Side-chain substitutions in a minibinder against a Marasmiineae protein

The target was a tautomerase cis-CaaD-like domain-containing protein from Marasmiineae, possibly one domain of it.

Target sequence: MPFHCIYHPPNLYTPSDKNAIAKAITKIYTQEPNEDHPFSPGLPPFLVVINFIQVGQDDFYVGGESNQNFVRIIVQHHATHAPTYQRKRDFIEQYEKAIDPYTSGKGIDWELSISNEDPISWNTNGIHPPPHLSDAHFVWKKLNKPVEWDKESGASSEP

Starting minibinder: MSEKFRKRYARAKAYALANKEEVAAAFREANGPDTPIDPNEIYDFYTLVEFVSDIFYFAEKAAEQ

Modelled complex:
């Protein structure tokens, strides 16, 4: 599950901006693999969670100084694969491109980092998500919700 | 997903299934000999499928260039 915490000072983004940013980020994960994006994971949309976290005017510091023109983005992935170095770099660049109209394109400084977490220590609605690219993964994608699946075979329990 | 990507994934899955120990060994060579990977554990198996799929993609890309 790609979980995004977007820390920002007050008044940086309108509700419309937040909606557009969330859609752009979600597309990175839900877009099917294609010639332009060969490593797109094609996740069910419900697995992409984004929180915009407003940090009070007196609480945001960069380099020891108060800063009202900076966005800190922390992303948590539950990896079902071990991406290569180049694949990690390509993903960061794709992410940067998706958010550019709301960051560098507006002259707003930003920093993004992604951590990979153990997929075994992960539940959604009481169900352990299936491995990426398993048969159950594609059922979750089609239904856009968690459903029971057989952990021995990777098959979904949905008829 | 395009037919080209579906075919590559299907080929990678079939290859990983038929060659579990060989693929696991190749994965350890690429990531370190102590990398915990068990090709009979379902999460690790699909990690290996994706590893093989990436190899097939880069080989195809190299042949096109």

All structures and binding outcomes were computational predictions, and none was measured.

1. E50K reversed the charge of a residue in the binder's third helix that hydrogen-bonded to target His81 and His132, touched Leu133 and formed a salt bridge with Arg87. Computed binding was essentially unchanged, and the starting design remained the parent. Lysine kept only the Leu133 contact, suggesting that the polar interactions were dispensable.

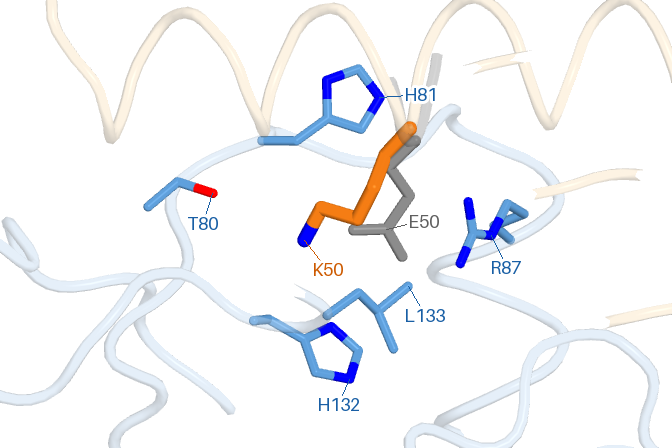
E50K near target His81, Arg87, His132 and Leu133, with the old side chain gray, the new orange and target residues blue. These views use one predicted model apiece and draw its polar contacts as dashes; the text counts only contacts that most of the models share.

2. I42L altered a third-helix residue lying against target Pro131 and Ser153. It was predicted to be tolerated but was not retained. Leucine exchanged Ser153 for Trp149, apparently an equivalent fit for a similarly sized hydrophobic group.

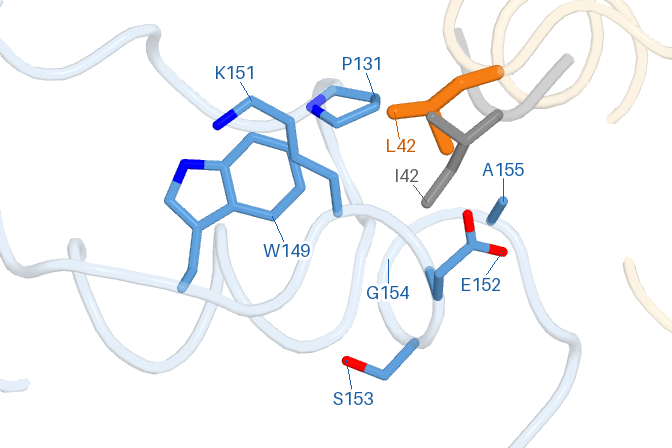
I42L beside target Pro131, Trp149 and Ser153.

3. V49A shortened a third-helix side chain with no stable target contact. Computed binding held level and the parent stayed. Alanine also made no stable contact, consistent with a position outside the interface.

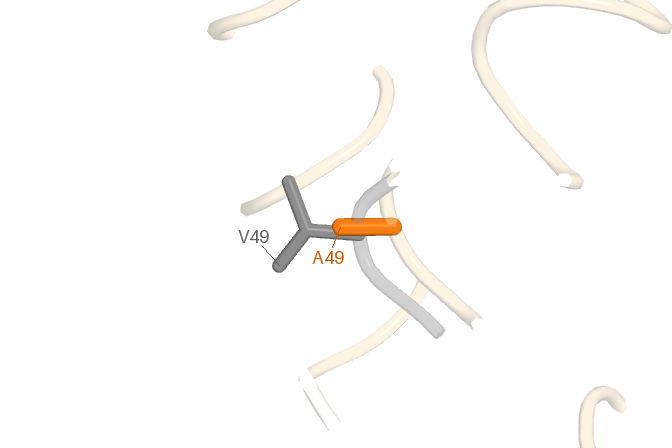
V49A, with no target residue close enough to draw.

4. M1Y, I42Q, E50W and Y57L were combined. The original residues touched, respectively, target Pro33 and Phe138, Pro131 and Ser153, the site around His81, and Pro38 and Phe39. The variant was less likely to bind, by the model, and was discarded. It had no reliable pose, leaving the cause unresolved.

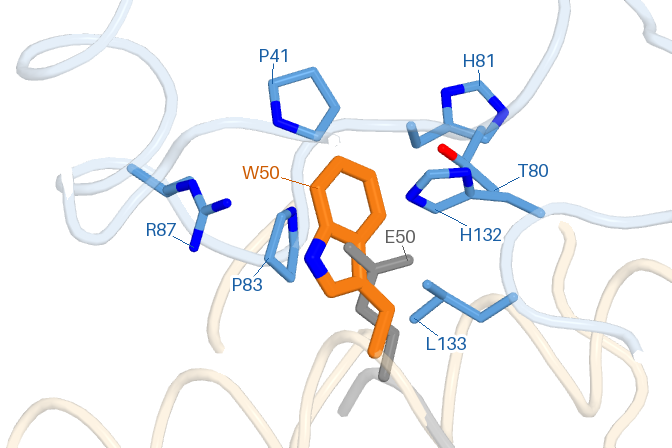
E50W among target His81, Arg87, His132 and Leu133.

5. F5L, Y43H and F58L accompanied a second use of E50K. Phe5, in the binder's first helix, had contacted target Pro33, Asn34 and Pro38. In the third helix, Tyr43 had engaged target residues from His128 to Pro131 and Trp149, and Phe58 had touched Phe39. Computed binding went up, and this became the parent. Leu5 met target Glu32 and Pro33, His43 kept Pro131, and Leu58 kept Phe39. Lys50 lay against target His132 and Leu133, despite the like charge of nearby Arg87. Smaller side chains may have seated the helices better, but no single substitution could be credited.

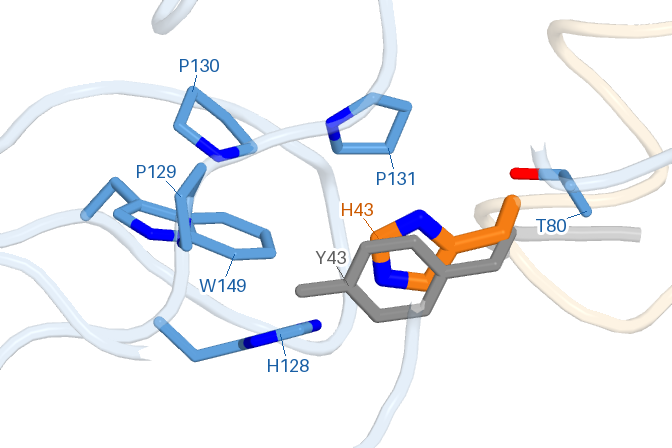
Y43H beside target His128, Pro129, Pro131 and Trp149.

6. L5F restored phenylalanine where leucine touched target Glu32 and Pro33. Computed binding fell sharply, so leucine stayed. No dependable pose emerged. The starting design had accommodated the ring, so its cost presumably depended on the other recent substitutions.

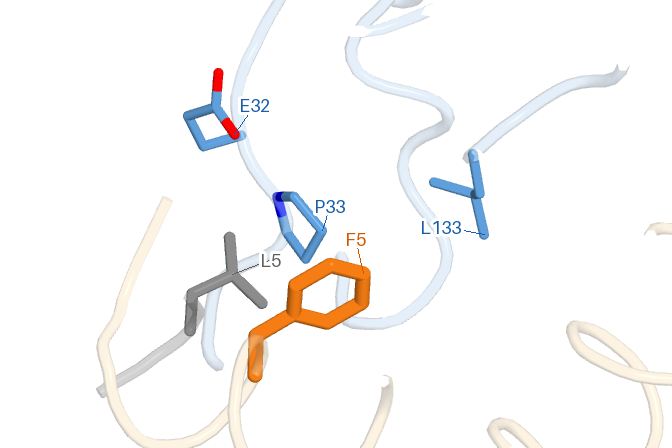
L5F near target Glu32, Pro33 and Leu133.

7. D54N neutralized a third-helix aspartate that touched target Phe39 and paired with Arg87. This was predicted to be damaging and was dropped. Asparagine preserved the Phe39 contact without the salt bridge, whose loss probably mattered in this parent.

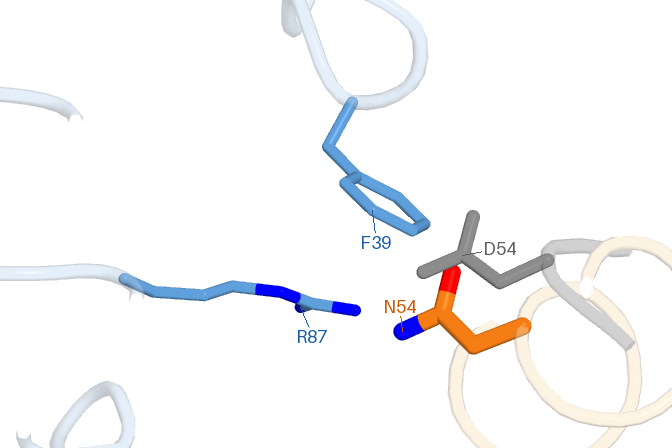
D54N with target Phe39 and Arg87.

8. Y9I, F27H, N31H and Y57M spanned all three helices. Binder Tyr9 had contacted target Leu133 and Phe138, Phe27 had met His81, and Tyr57 had covered Pro38 and Phe39, while Asn31 lacked a stable partner. The combination was computed to be strongly unfavorable and was rejected. Its placement was uncertain, although losing both tyrosine rings could have weakened hydrophobic packing.

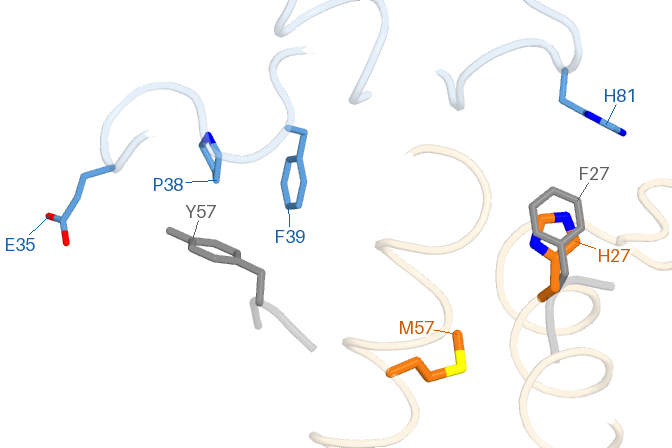
Y57M and F27H near target Pro38, Phe39 and His81, with the variant laid onto the parent's pose.

9. I37R placed a charge in a binder loop where isoleucine rested on target His81. Computed binding went down, and isoleucine was kept. Arginine found no lasting partner, so a nonpolar contact was apparently lost without compensation.

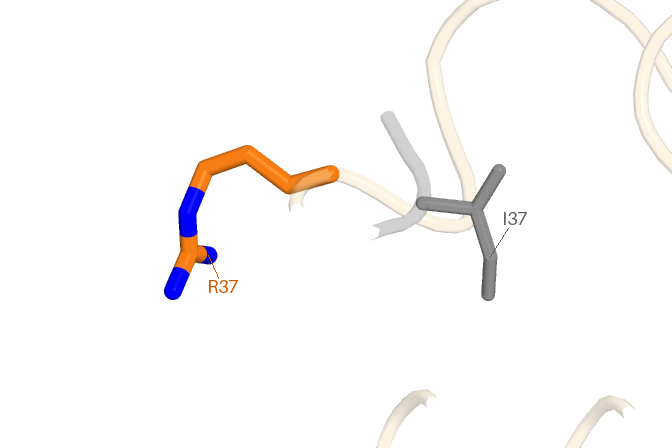
I37R, with the parent laid onto the variant's pose and no target residue close enough to draw.

10. Y9F, I42V, T47I and Y57L changed residues touching, respectively, target Leu133 and Phe138, Pro131, His81, and Pro38 and Phe39. The model made binding much less likely, and the parent stood. No pose was trustworthy enough to explain this, though all three variants replacing binder Tyr57 with an aliphatic residue had now lacked one.

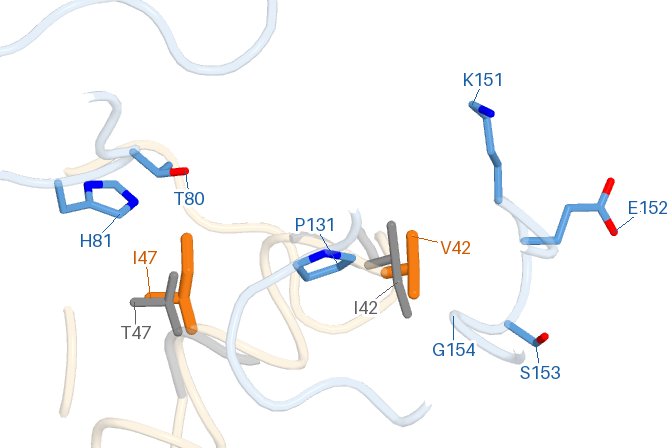
I42V and T47I near target Thr80, His81 and Pro131.

11. F27M replaced the second-helix ring that lay on target His81. It was predicted to be advantageous and was carried forward. Methionine contacted target Pro83 instead, binder Asn31 gained hydrogen bonds to the backbone of Pro83 and Tyr85, and binder His43 reached Pro119. The flexible side chain probably let this target loop settle differently against the binder. The salt bridge from binder Asp54 to target Arg87 disappeared, so it was not essential in this arrangement.

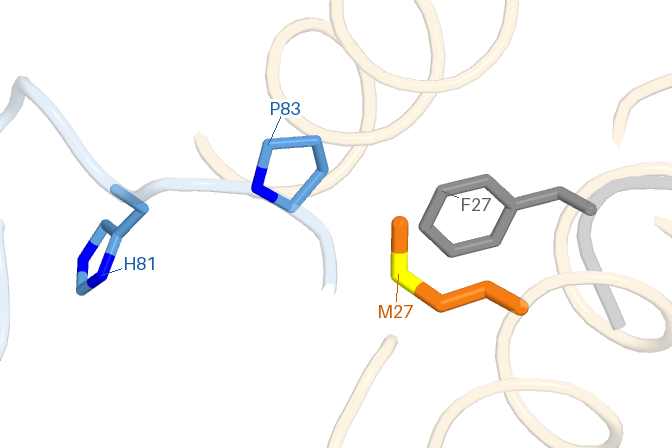
F27M with target His81 and Pro83.

12. I42L, T47L and I55E all lay in the third helix, where Ile42 touched target Pro131, Thr47 touched Pro83, and Ile55 had no stable contact. Computed binding rose, making this the parent. Leu42 added target Trp149 and Leu47 added Thr80, while Glu55 stayed unengaged. Broader nonpolar packing was a plausible reason, although I42L alone had been neutral earlier and the contributions were not separated.

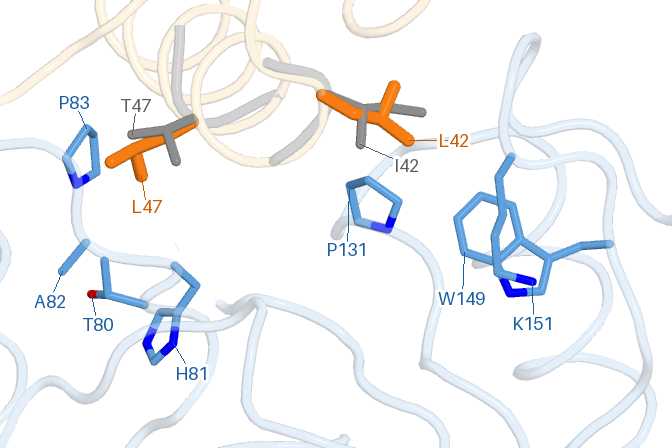
I42L and T47L near target Thr80, Pro83, Pro131 and Trp149.

13. N31H, L42D, L47F and L58I altered the asparagine bonded to the backbone of target Pro83 and Tyr85, and the leucines on Pro131 and Trp149, Thr80 and Pro83, and Phe39. The set was predicted to be severely damaging and was abandoned. His31 bonded to the backbone of target Ala82 instead, Asp42 only grazed Pro131 and Lys151, Phe47 shifted to Ala79 and His81, and Ile58 kept Phe39. Binder Met27, Lys50 and Phe51 all left target Pro83, suggesting disrupted packing around that loop.

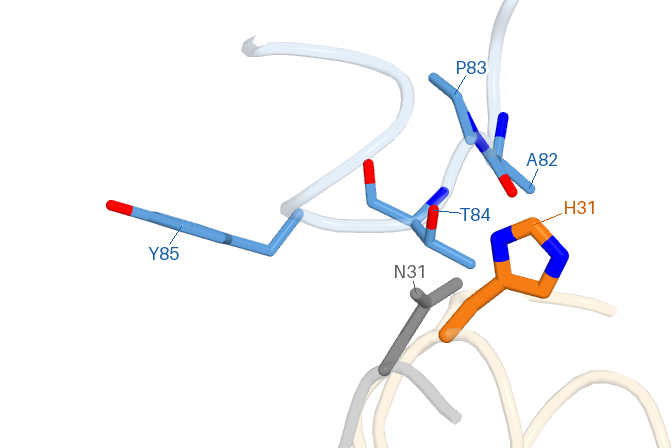
N31H beside target Ala82, Pro83, Thr84 and Tyr85.

14. L5I, N31W, L42F and Y57W replaced residues contacting, respectively, target Pro33, the Pro83 to Tyr85 segment, Pro131 and Trp149, and Pro38 and Phe39. Computed binding dropped steeply, and none was kept. Ile5 and Trp57 preserved their partners, and Phe42 added target Lys151 and Glu152. Trp31, however, touched only target His81, and the lost backbone hydrogen bonds may have outweighed the extra packing.

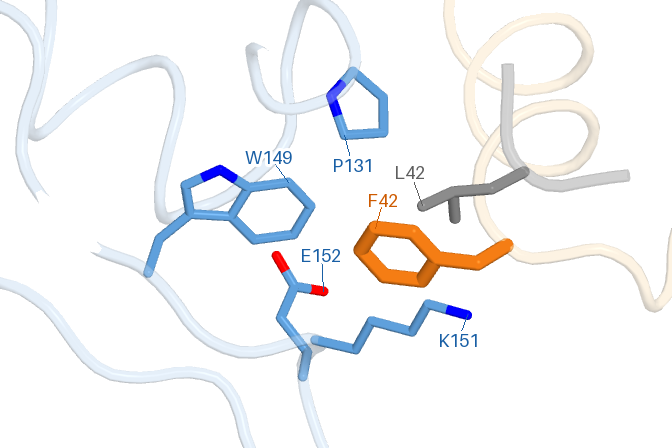
L42F with target Pro131, Trp149, Lys151 and Glu152.

15. Y9F, L42Y and D54N changed residues resting on target Leu133 and Phe138, Pro131 and Trp149, and Phe39. The variant was computed to be unfavorable and was set aside. Tyr42 hydrogen-bonded to target His128 and Asn54 to Arg87. Meanwhile, Phe9 lost target Phe138, and binder Lys50 lost His132 and its hydrogen bond to the Phe39 backbone. The new bonds apparently did not compensate.

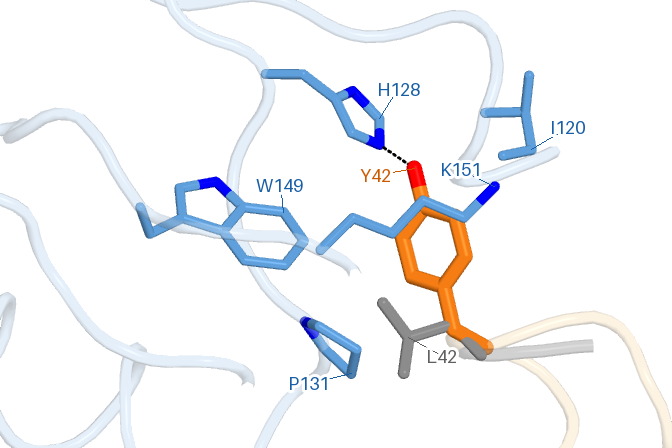
L42Y among target Ile120, His128, Pro131, Trp149 and Lys151.

16. L5M, K13R, L42Q and K50E were made together. Binder Leu5 had touched target Pro33, Lys13 had brushed Asp135, and Leu42 had met Pro131 and Trp149. Lys50 had bonded to the target's Phe39 backbone and contacted Pro83, His132 and Leu133. Binding became far less likely, by the model, and the parent stayed. Met5 and Gln42 kept their partners, Arg13 paired with target Asp135, and Glu50 turned to His81 and Ala82, leaving Phe39 and His132. Lysine may have suited this arrangement better, although the contacts did not explain so large a decline.

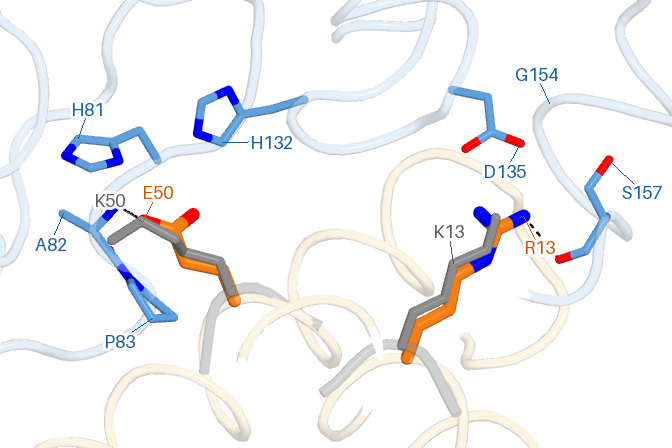
K50E and K13R near target His81, Ala82, His132 and Asp135.

17. K50N, D54N and L58P replaced three third-helix residues that all engaged target Phe39. They were predicted to be highly damaging and were not adopted. Asn50 hydrogen-bonded to target His132 but lost Phe39 and Pro83, while Asn54 and Pro58 still touched Phe39. Asparagine's shorter reach at position 50 and proline's tendency to distort helices were both possible causes.

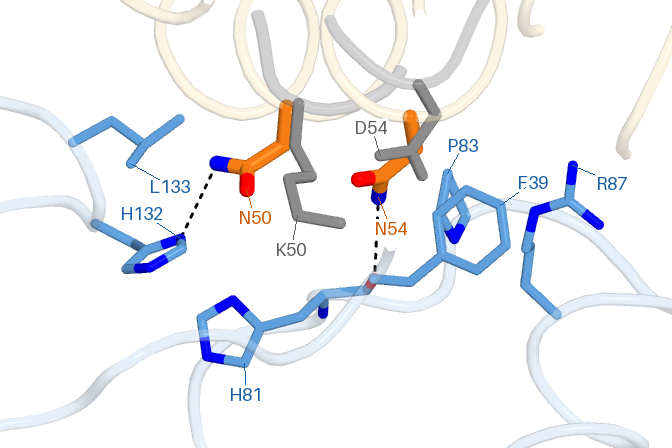
K50N and D54N near target Phe39, His81, Arg87 and His132.

18. L5F, L47V and D54S altered residues contacting target Pro33, Thr80 and Pro83, and Phe39. Computed binding went down markedly, and the variant was discarded. Phe5 added target Asn34 and Pro38, but Val47 scarcely reached its partners, and Ser54 exchanged Phe39 for a hydrogen bond to Arg87. Thinner packing along the third helix may have contributed, as may the ring that had been costly in variant 6.

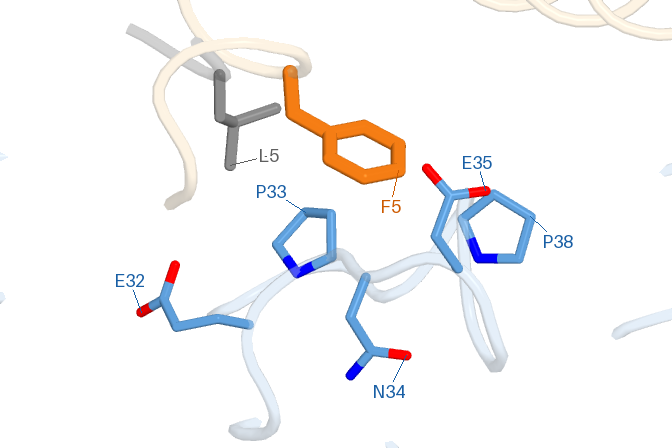
L5F beside target Glu32, Pro33, Asn34 and Pro38.

Variant 12 was the best design, carrying F5L, F27M, I42L, Y43H, T47L, E50K, I55E and F58L. Its interface was confidently modelled, and it was predicted to be far more likely to bind than the starting design.

Final sequence: MSEKLRKRYARAKAYALANKEEVAAAMREANGPDTPIDPNELHDFYLLVKFVSDEFYLAEKAAEQ

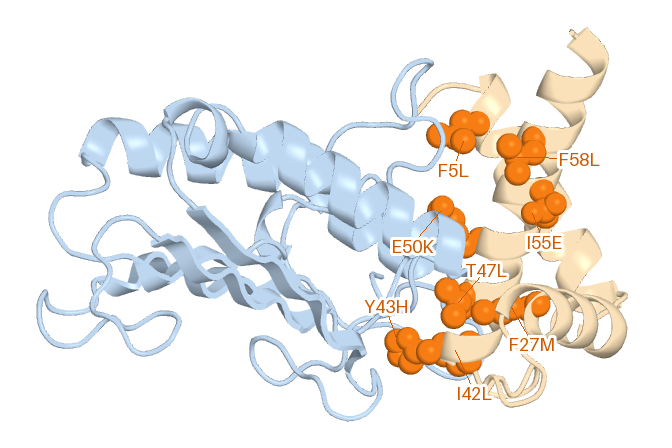
The final complex, with the target pale blue, the binder pale orange and side chains differing from the start as orange spheres.

Overall, the predictions favored moderately sized hydrophobic side chains against the target's proline-rich loops. Around target Pro83, they favored binder Met27, Leu47 and Phe51, with Asn31 hydrogen-bonding to the loop backbone. Along target Pro131 to Leu133, the preferred design used Leu42, His43 and Tyr46, while the long Lys50 reached across to the target's Phe39 backbone. Binder Asp54, Tyr57 and Leu58 covered target Phe39, Leu5 met Pro33, and Tyr9 lay on Leu133 and Phe138.

Single substitutions argued against phenylalanine at binder position 5, arginine at 37 and asparagine at 54, each in the parent tested. Combined substitutions argued less conclusively against rings at 31, polar or aromatic residues at 42, shorter side chains at 50 and aliphatic residues at 57. Extra hydrogen bonds or salt bridges did not raise computed binding when established contacts were lost alongside them.